# Fitting a minibinder to a cAMP-binding domain

The starting design is an 83-residue minibinder that lays three helices against the C-terminal region of its target, a Sphingobacteriaceae cAMP-binding domain of the kind found in CRP and the regulatory subunits of cAMP-dependent protein kinases.

Target: MSNQLISFLQLYKPIPEADQELISTEFEYKTFPEGSYLFEGMKVCTELFFICDGILRISLQQKEGRELTRYLLTQNQFCTLLNSFNHEVPAPEQIQAVCNVQVLVISKKNLMKLYQQLPYLKALIDEIIQELLMEKNQIRNAYLEMEPSLRYEEFINDQPDIALRVPLNDVASYLGVSPQLINRIRKQVDEQHLDEGIEF

Starting design: HPPTPDEKELIALKKEAEEKNRKLHEFLKKPDYQKYRDVLYFLVIKLKQTKDVKKAIPQVKKLIPIIDLKKEKIEEHEAKKAQ

The predicted pose of the binder on its target:
Amino acid sequence: MSNQLISFLQLYKPIPEADQELISTEFEYKTFPEGSYLFEGMKVCTELFFICDGILRISLQQKEGRELTRYLLTQNQFCTLLNSFNHEVPAPEQIQAVCNVQVLVISKKNLMKLYQQLPYLKALIDEIIQELLMEKNQIRNAYLEMEPSLRYEEFINDQPDIALRVPLNDVASYLGVSPQLINRIRKQVDEQHLDEGIEF
Amino acid sequence: HPPTPDEKELIALKKEAEEKNRKLHEFLKKPDYQKYRDVLYFLVIKLKQTKDVKKAIPQVKKLIPIIDLKKEKIEEHEAKKAQ
């Protein structure tokens, strides 16, 4: 589990073996079952997660009982609430496992200690997280600018691995469409293709 | 005109994907596998709409591992049900 984080970081930069051990020691492996919360909101987020397997969603509870799903995050991605984590202010968002999830976790306190020992690591992790957030924001904004009826197909084409693992209601929340719209699209596709199979 | 190397590669990749998917077709009809059908059908629909051979090759390369993952997950799920 800790080896997955090291393998991922080494795609960006060679890491000396002593530093690899130090990083691995400070990150703790944890599992979260489907539906459970890694962070429930209205608190300061003091943890950084690295997803080894599964999917996390970052969501915001709205007044009418609706949830707005802002991000879907999957393996080899970092997850935290950056404003809350960096500035130590309460976050309104939640972090939830939408399927069974395995993560490596580090507290802010221990991460700051690790950065003091390995200054290059801060720049590396900050860059990775900034690039991830930019990509996730661009993709989600593109969906929201589309006609609602086209969003599900585009999501599947862009992010098929996530689409396979996220329940219908969470997909609908992420795309800003009703679950009923997705079910109608599914029914139409099945009526066209169910008996024929795939022709390439 | 004889096919280019890219066209030969695309033909081979499509044949591989079709063979793997055919083996799963009757199994995927079950209601439990709605998400897999959605993903498979929409990816294939986009592939059919892609006329540029160089753009189609990475789409099929992306599709094949998804078909393989579906097979593994289905076999695992059915094994657990049989217990």
């Amino acid at each position: 589990m800790s080896n997955q984080l090291i393998s991922f970081l080494q795609l960006y930069k060679p890491i000396p073996e002593a530093d690899q051990e130090l990083i691995s020691t400070e990150f703790e492996y944890k599992t979260f079952p489907e539906g459970s919360y890694l962070f429930e909101g209205m608190k300061v987020c003091t943890e950084l997660f690295f997803i080894c397997d599964g999917i996390l969603r970052i969501s915001l509870q709205q007044k009418e009982g609706r949830e707005l799903t802002r991000y879907l995050l999957t393996q080899n991605q970092f997850c935290t609430l950056l404003n809350s984590f960096n500035h130590e202010v309460p976050a309104p968002e939640q972090i939830q496992a939408v399927c069974n999830v395995q993560v490596l976790v580090i507290s802010k306190k221990n991460l700051m200690k690790l950065y003091q020992q390995l200054p290059y690591l801060k720049a590396l992790i900050d860059e990775i997280i900034q690039e991830l957030l930019m990509e996730k924001n661009q993709i989600r904004n593109a969906y929201l600018e589309m006609e609602p009826s086209l969003r599900y197909e585009e999501f599947i084409n862009d992010q098929p691995d996530i689409a396979l693992r996220v329940p219908l209601n969470d997909v609908a929340s992420y795309l800003g469409v009703s679950p009923q719209l997705i079910n109608r699209i599914r029914k139409q596709v099945d009526e066209q293709h169910l008996d024929e199979g795939i022709e390439f | 005109h004889p096919p280019t190397p890219d066209e030969k590669e695309l033909i081979a990749l499509k044949k591989e994907a079709e063979e793997k998917n055919r083996k799963l077709h009757e199994f995927l009809k079950k209601p439990d596998y709605q998400k897999y059908r959605d993903v498979l059908y929409f990816l294939v629909i986009k592939l059919k709409q892609t006329k540029d051979v160089k753009k189609a090759i990475p789409q099929v390369k992306k599709l094949i591992p998804i078909i393989d993952l579906k097979k593994e997950k289905i076999e695992e799920h059915e094994a657990k049900k049989a217990q």

Below, residues numbered above 150 are the target's, and the rest are the binder's. Binder helix 2 sits centrally, with V39, F42 and L43 around the target's I156. Helix 1 follows the target's tail, including I198 and F200, while helix 3 rests on P160.

All structures and outcomes here are computational predictions, not measurements. Each candidate is compared with its parent, the best design so far.

## The central patch and the tail

The first candidate combines L43F and L47F in helix 2, where L43 touches I156 and N157 and L47 touches F200. The predicted verdict is a large loss. No reliable bound arrangement emerges, perhaps because one or both rings are too bulky.

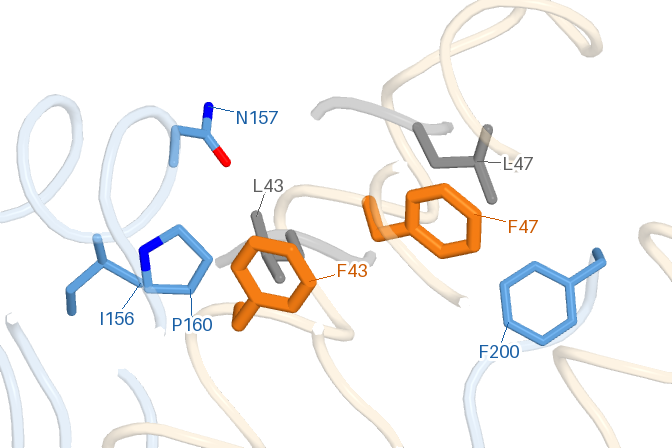
L43F and L47F near I156, N157, P160 and F200, with old side chains gray, new ones orange and target residues blue. Here and below, any dashes link polar atoms that lie close in one sampled model; a bond that most other predictions lack is treated as absent in the text.

In helix 1, E18 lies against F200 and N21 against I198. Given E18M and N21W, the variant is expected to roughly equal the parent, which stays. Both new residues touch F200, and W21 hydrogen-bonds to the I198 backbone, but contacts lost elsewhere may offset this.

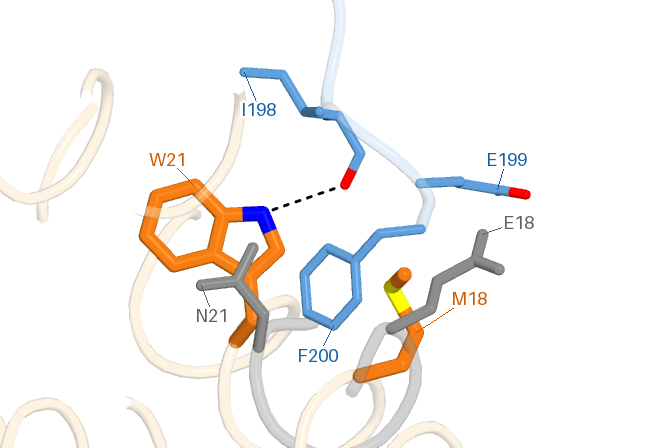
E18M and N21W beside the target's I198, E199 and F200.

Q34N shortens a side chain that touches R186 and hydrogen-bonds to D190, while K62I replaces one that touches P160 and hydrogen-bonds to the N157 backbone. Predicted binding deteriorates sharply, and the binder's placement becomes uncertain. Losing either polar link could be responsible.

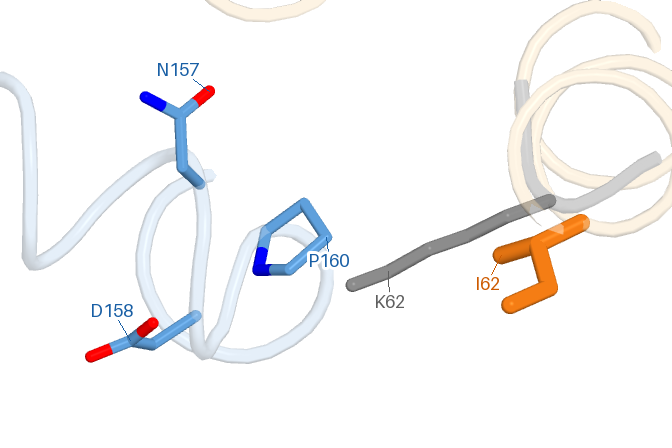
K62I laid onto the parent's pose, near the target's N157, D158 and P160.

Y41H and K46R alter helix 2, where Y41 meets V189, H193 and I198, and K46 meets N157. The computed verdict is a gain, and both changes carry forward. H41 hydrogen-bonds to H193, while R46 forms salt bridges with E153 and E154. Arginine's broad, charged tip plausibly suits this acidic pair, though either change may contribute.

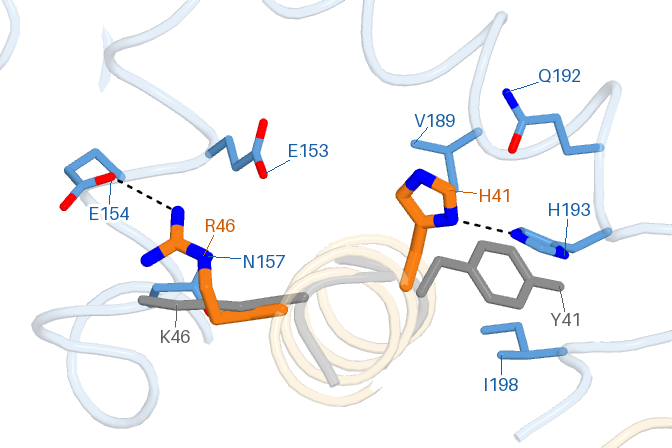
Y41H and K46R with the target's E153, E154, N157, V189 and H193.

## Around L164, R186 and D190

K35 touches L164, and I66 touches both P160 and L164. With K35W and I66R, the candidate is expected to fall far short of the parent. It has no dependable pose; a bulky ring or a charge beside these nonpolar residues may disrupt the fit.

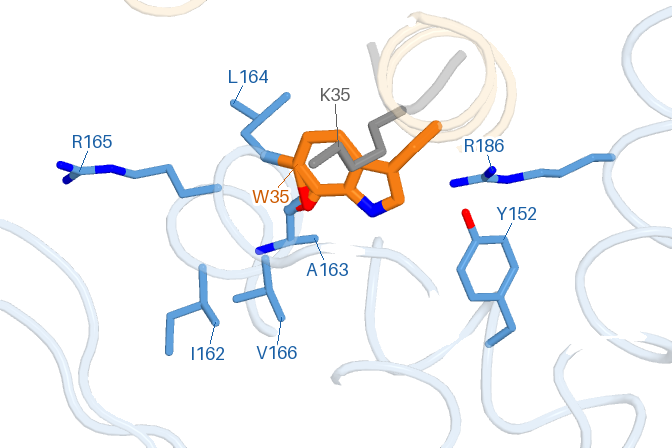
K35W near the target's L164, R165, V166 and R186.

Q34H changes a neighbor of R186, and R46K restores lysine opposite E153 and E154. Modelled binding drops steeply. H34 makes no lasting contact, and K46 keeps N157 but lacks the salt bridges. This supports a role for arginine without isolating it.

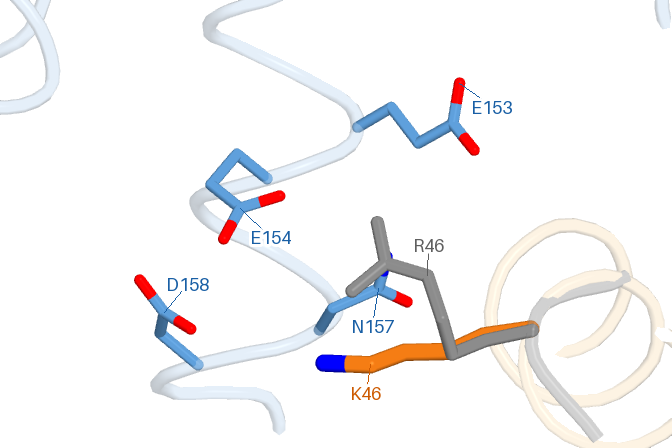
R46K beside the target's E153, E154 and N157.

Next come A17E, at a contact with F200, and Q34D, at a contact with R186. The prediction is a large loss, with no trustworthy placement. The added acids may sit poorly beside the F200 ring and the acidic D190.

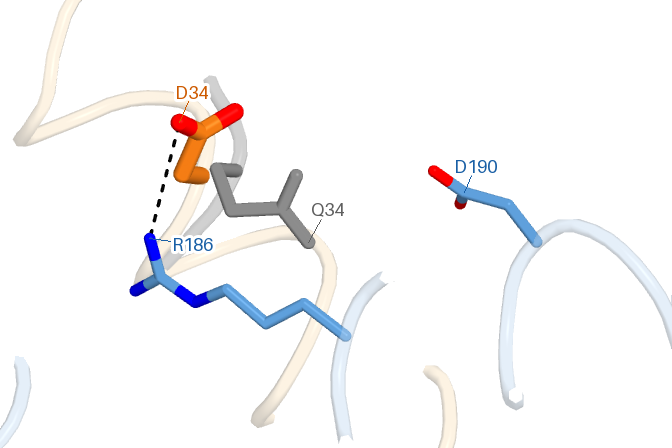
Q34D with the target's R186 and D190.

D38 hydrogen-bonds to Y152 and forms a salt bridge with R186, while K73 in helix 3 has no steady partner. Given D38T and K73L, the variant is expected to surpass the parent, and it takes over. T38 rests on R186, L73 reaches R165, and K35 gains a hydrogen bond to the L164 backbone, as does Q34 to D190. Better seating may outweigh the lost salt bridge.

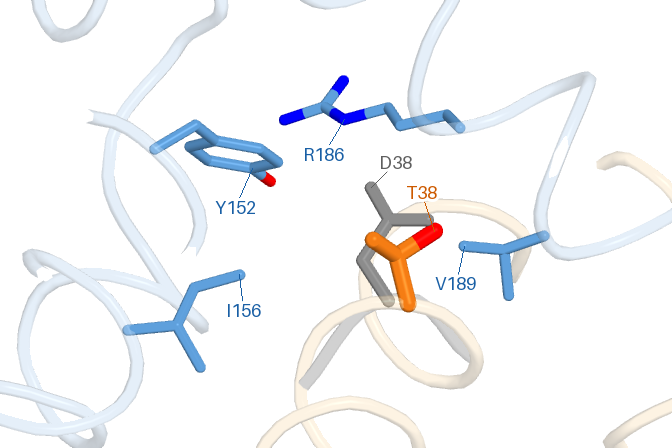
D38T among the target's Y152, I156, R186 and V189.

E18R reverses the charge of a residue hydrogen-bonded to the F200 backbone, and R37K alters the salt-bridge partner of D190. Predicted binding worsens greatly. R18 touches I198 and F200 without that hydrogen bond, and K37 only grazes D190, suggesting that positive charge alone cannot replace arginine's reach.

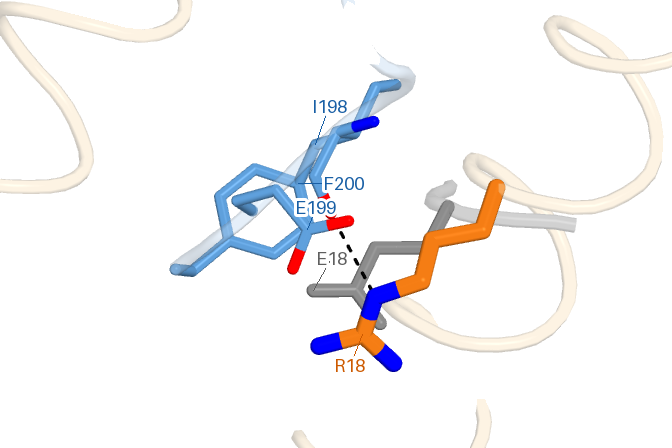
E18R beside the target's I198, E199 and F200.

## The surfaces at I156, P160 and F200

L43I reshapes a contact with I156, N157 and P160, while I66A trims one with P160, D161 and L164. The computed result is a large loss, and the pose is unresolved. Together, the changes probably leave too little nonpolar surface against P160.

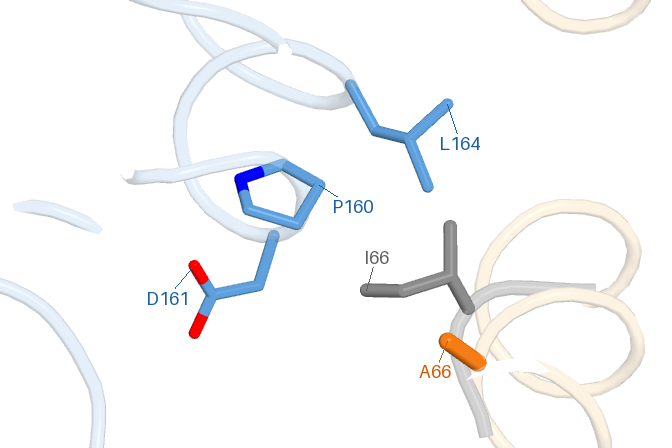
I66A laid onto the parent's pose, near the target's P160, D161 and L164.

L43I appears again, now with T38Y at the contact with R186. This candidate is expected to fall short of the parent. Y38 adds V189 and a hydrogen bond to D190, but I43 keeps only I156, and K35 loses contacts with L164 and V166. The ring may displace its neighbors, while isoleucine's earlier branch may limit its reach.

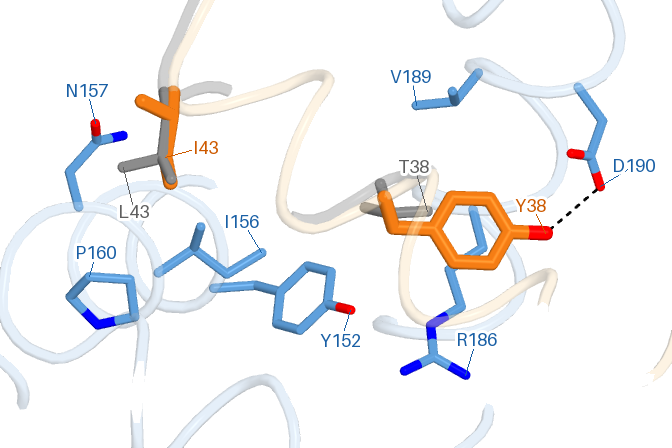
T38Y and L43I with the target's I156, P160, R186, V189 and D190.

H25L changes a residue that just brushes G197, and K48W replaces one that touches F200 and hydrogen-bonds to the E199 backbone. Modelled binding deteriorates severely, leaving no convincing pose. Tryptophan may be unable to hold the tail as the slender lysine does.

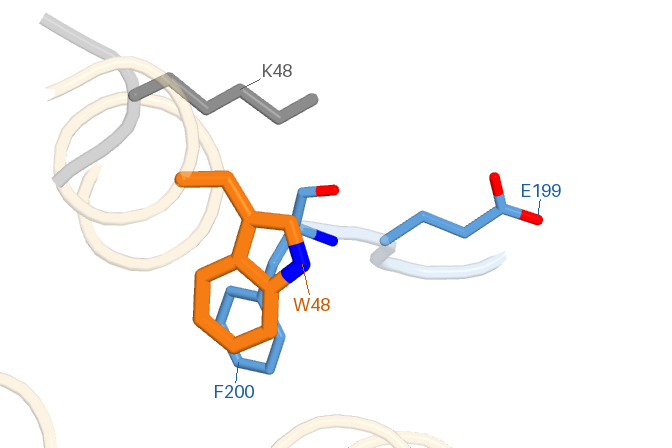
K48W laid onto the parent's pose, beside the target's E199 and F200.

K14I and L73F change contacts with F200 and R165, respectively. The predicted verdict is a heavy loss. I14 shifts to I198, F73 finds no steady partner, and E18 loses its hydrogen bond to F200. Both edges of the interface seem to loosen.

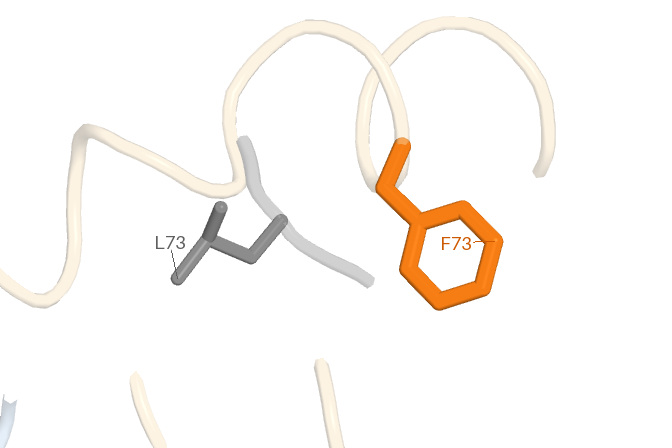
L73F with the parent laid onto the new pose and no target residue near enough to draw.

E18 hydrogen-bonds to the F200 backbone, while F42 nestles among E153, I156, I185 and V189. Given E18V and F42L, the variant is expected to trail the parent. V18 touches I198 and F200 but loses the hydrogen bond, and L42 misses I185, so leucine may underfill this site.

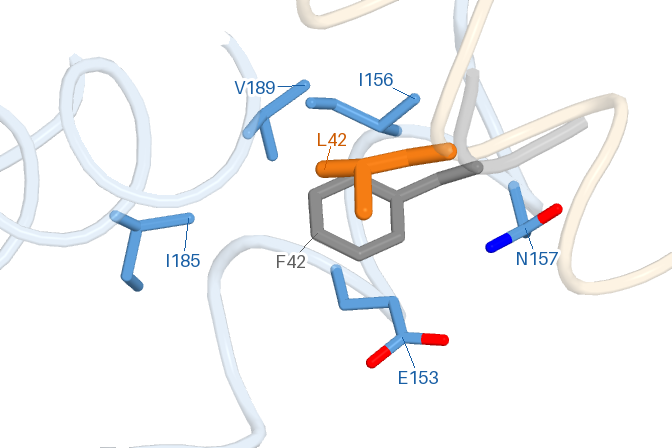
F42L among the target's E153, I156, I185 and V189.

## From E153 to R165

I45K changes a helix 2 residue with no steady target contact, and L47I reshapes a neighbor of F200. Predicted binding improves, making this the new parent. K45 forms a salt bridge with E153, and I47 keeps F200. The added charge pairing is a plausible cause, though neither change is tested alone.

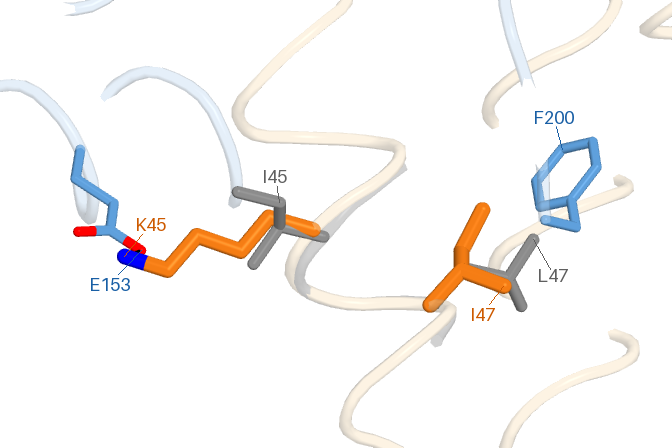
I45K and L47I with the target's E153 and F200.

F42N puts a small polar group in the site lined by I156, I185 and V189, while L63W enlarges a residue touching F200. The computed verdict is a large loss. N42 hydrogen-bonds to the E153 backbone but gives up I185 and V189. W63 adds I198, which apparently cannot make up for the thinner central packing.

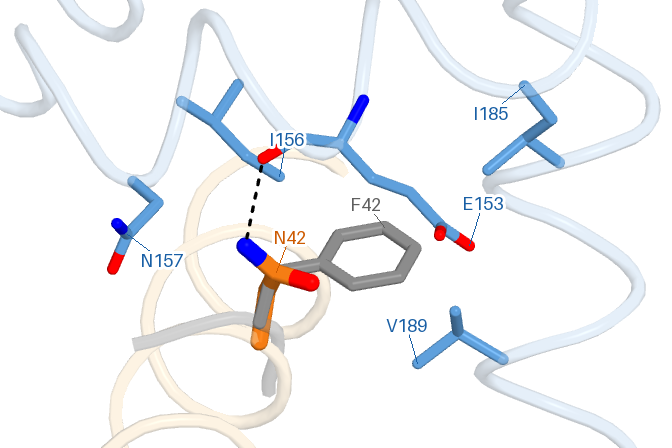
F42N near the target's E153, I156, I185 and V189.

K29 has no steady partner in this parent, and L69 lies on D161 and L164. With K29E and L69F, binding is expected to fall far below the parent's. E29 remains unengaged, F69 trades D161 for R165, and A17 and L63 lose F200. The binder may shift, but it also gains other tail contacts, so the cause is unclear.

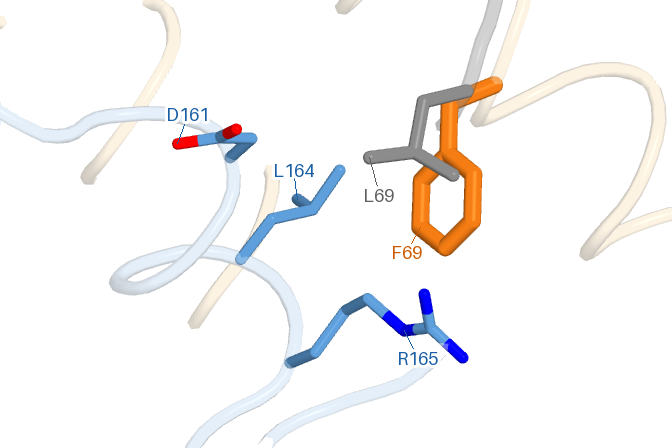
L69F beside the target's D161, L164 and R165.

V39W enlarges a residue tucked against I156, A163 and L164, while K62T shortens the link to P160 and the N157 backbone. Predicted binding declines steeply. W39 keeps those neighbors and hydrogen-bonds to the P160 backbone, but T62 loses N157 and scarcely reaches P160, which I66 also leaves. The large ring may wedge helix 3 away.

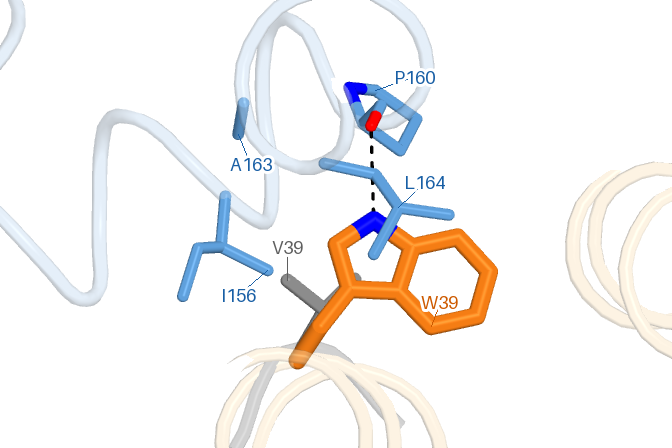
V39W among the target's I156, P160, A163 and L164.

## The whole interface

The best design carries D38T, Y41H, I45K, K46R, L47I and K73L. It is predicted to bind far better than the start, with a confidently modelled interface.

Final design: HPPTPDEKELIALKKEAEEKNRKLHEFLKKPDYQKYRTVLHFLVKRIKQTKDVKKAIPQVKKLIPIIDLKKELIEEHEAKKAQ

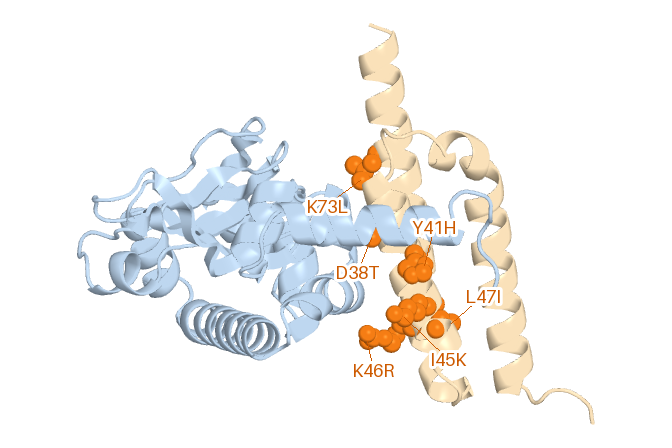
The final complex, with the target pale blue, the binder pale orange and side chains that differ from the start as orange spheres.

The predictions favor a closely fitted nonpolar center on the binder: a small V39, an aromatic F42 and a leucine at 43 around the target's I156. Aliphatic I66, L69 and L73 cover the surface from P160 to R165, while A17, V44, I47 and L63 gather around F200. T38 and H41 suit the surface at R186 and V189.

Around that center, they favor polar side chains with enough reach. Basic K45 and R46 face the target's acidic E153 and E154 patch, Q34 and R37 engage D190, and K35, K48 and K62 hydrogen-bond to the target's backbone.

Because the changes come in pairs, advice on any single position is tentative. Still, the predictions argue against shrinking F42, shortening the polar links at 34, 37, 46 and 62, or putting large rings where aliphatic side chains already fit.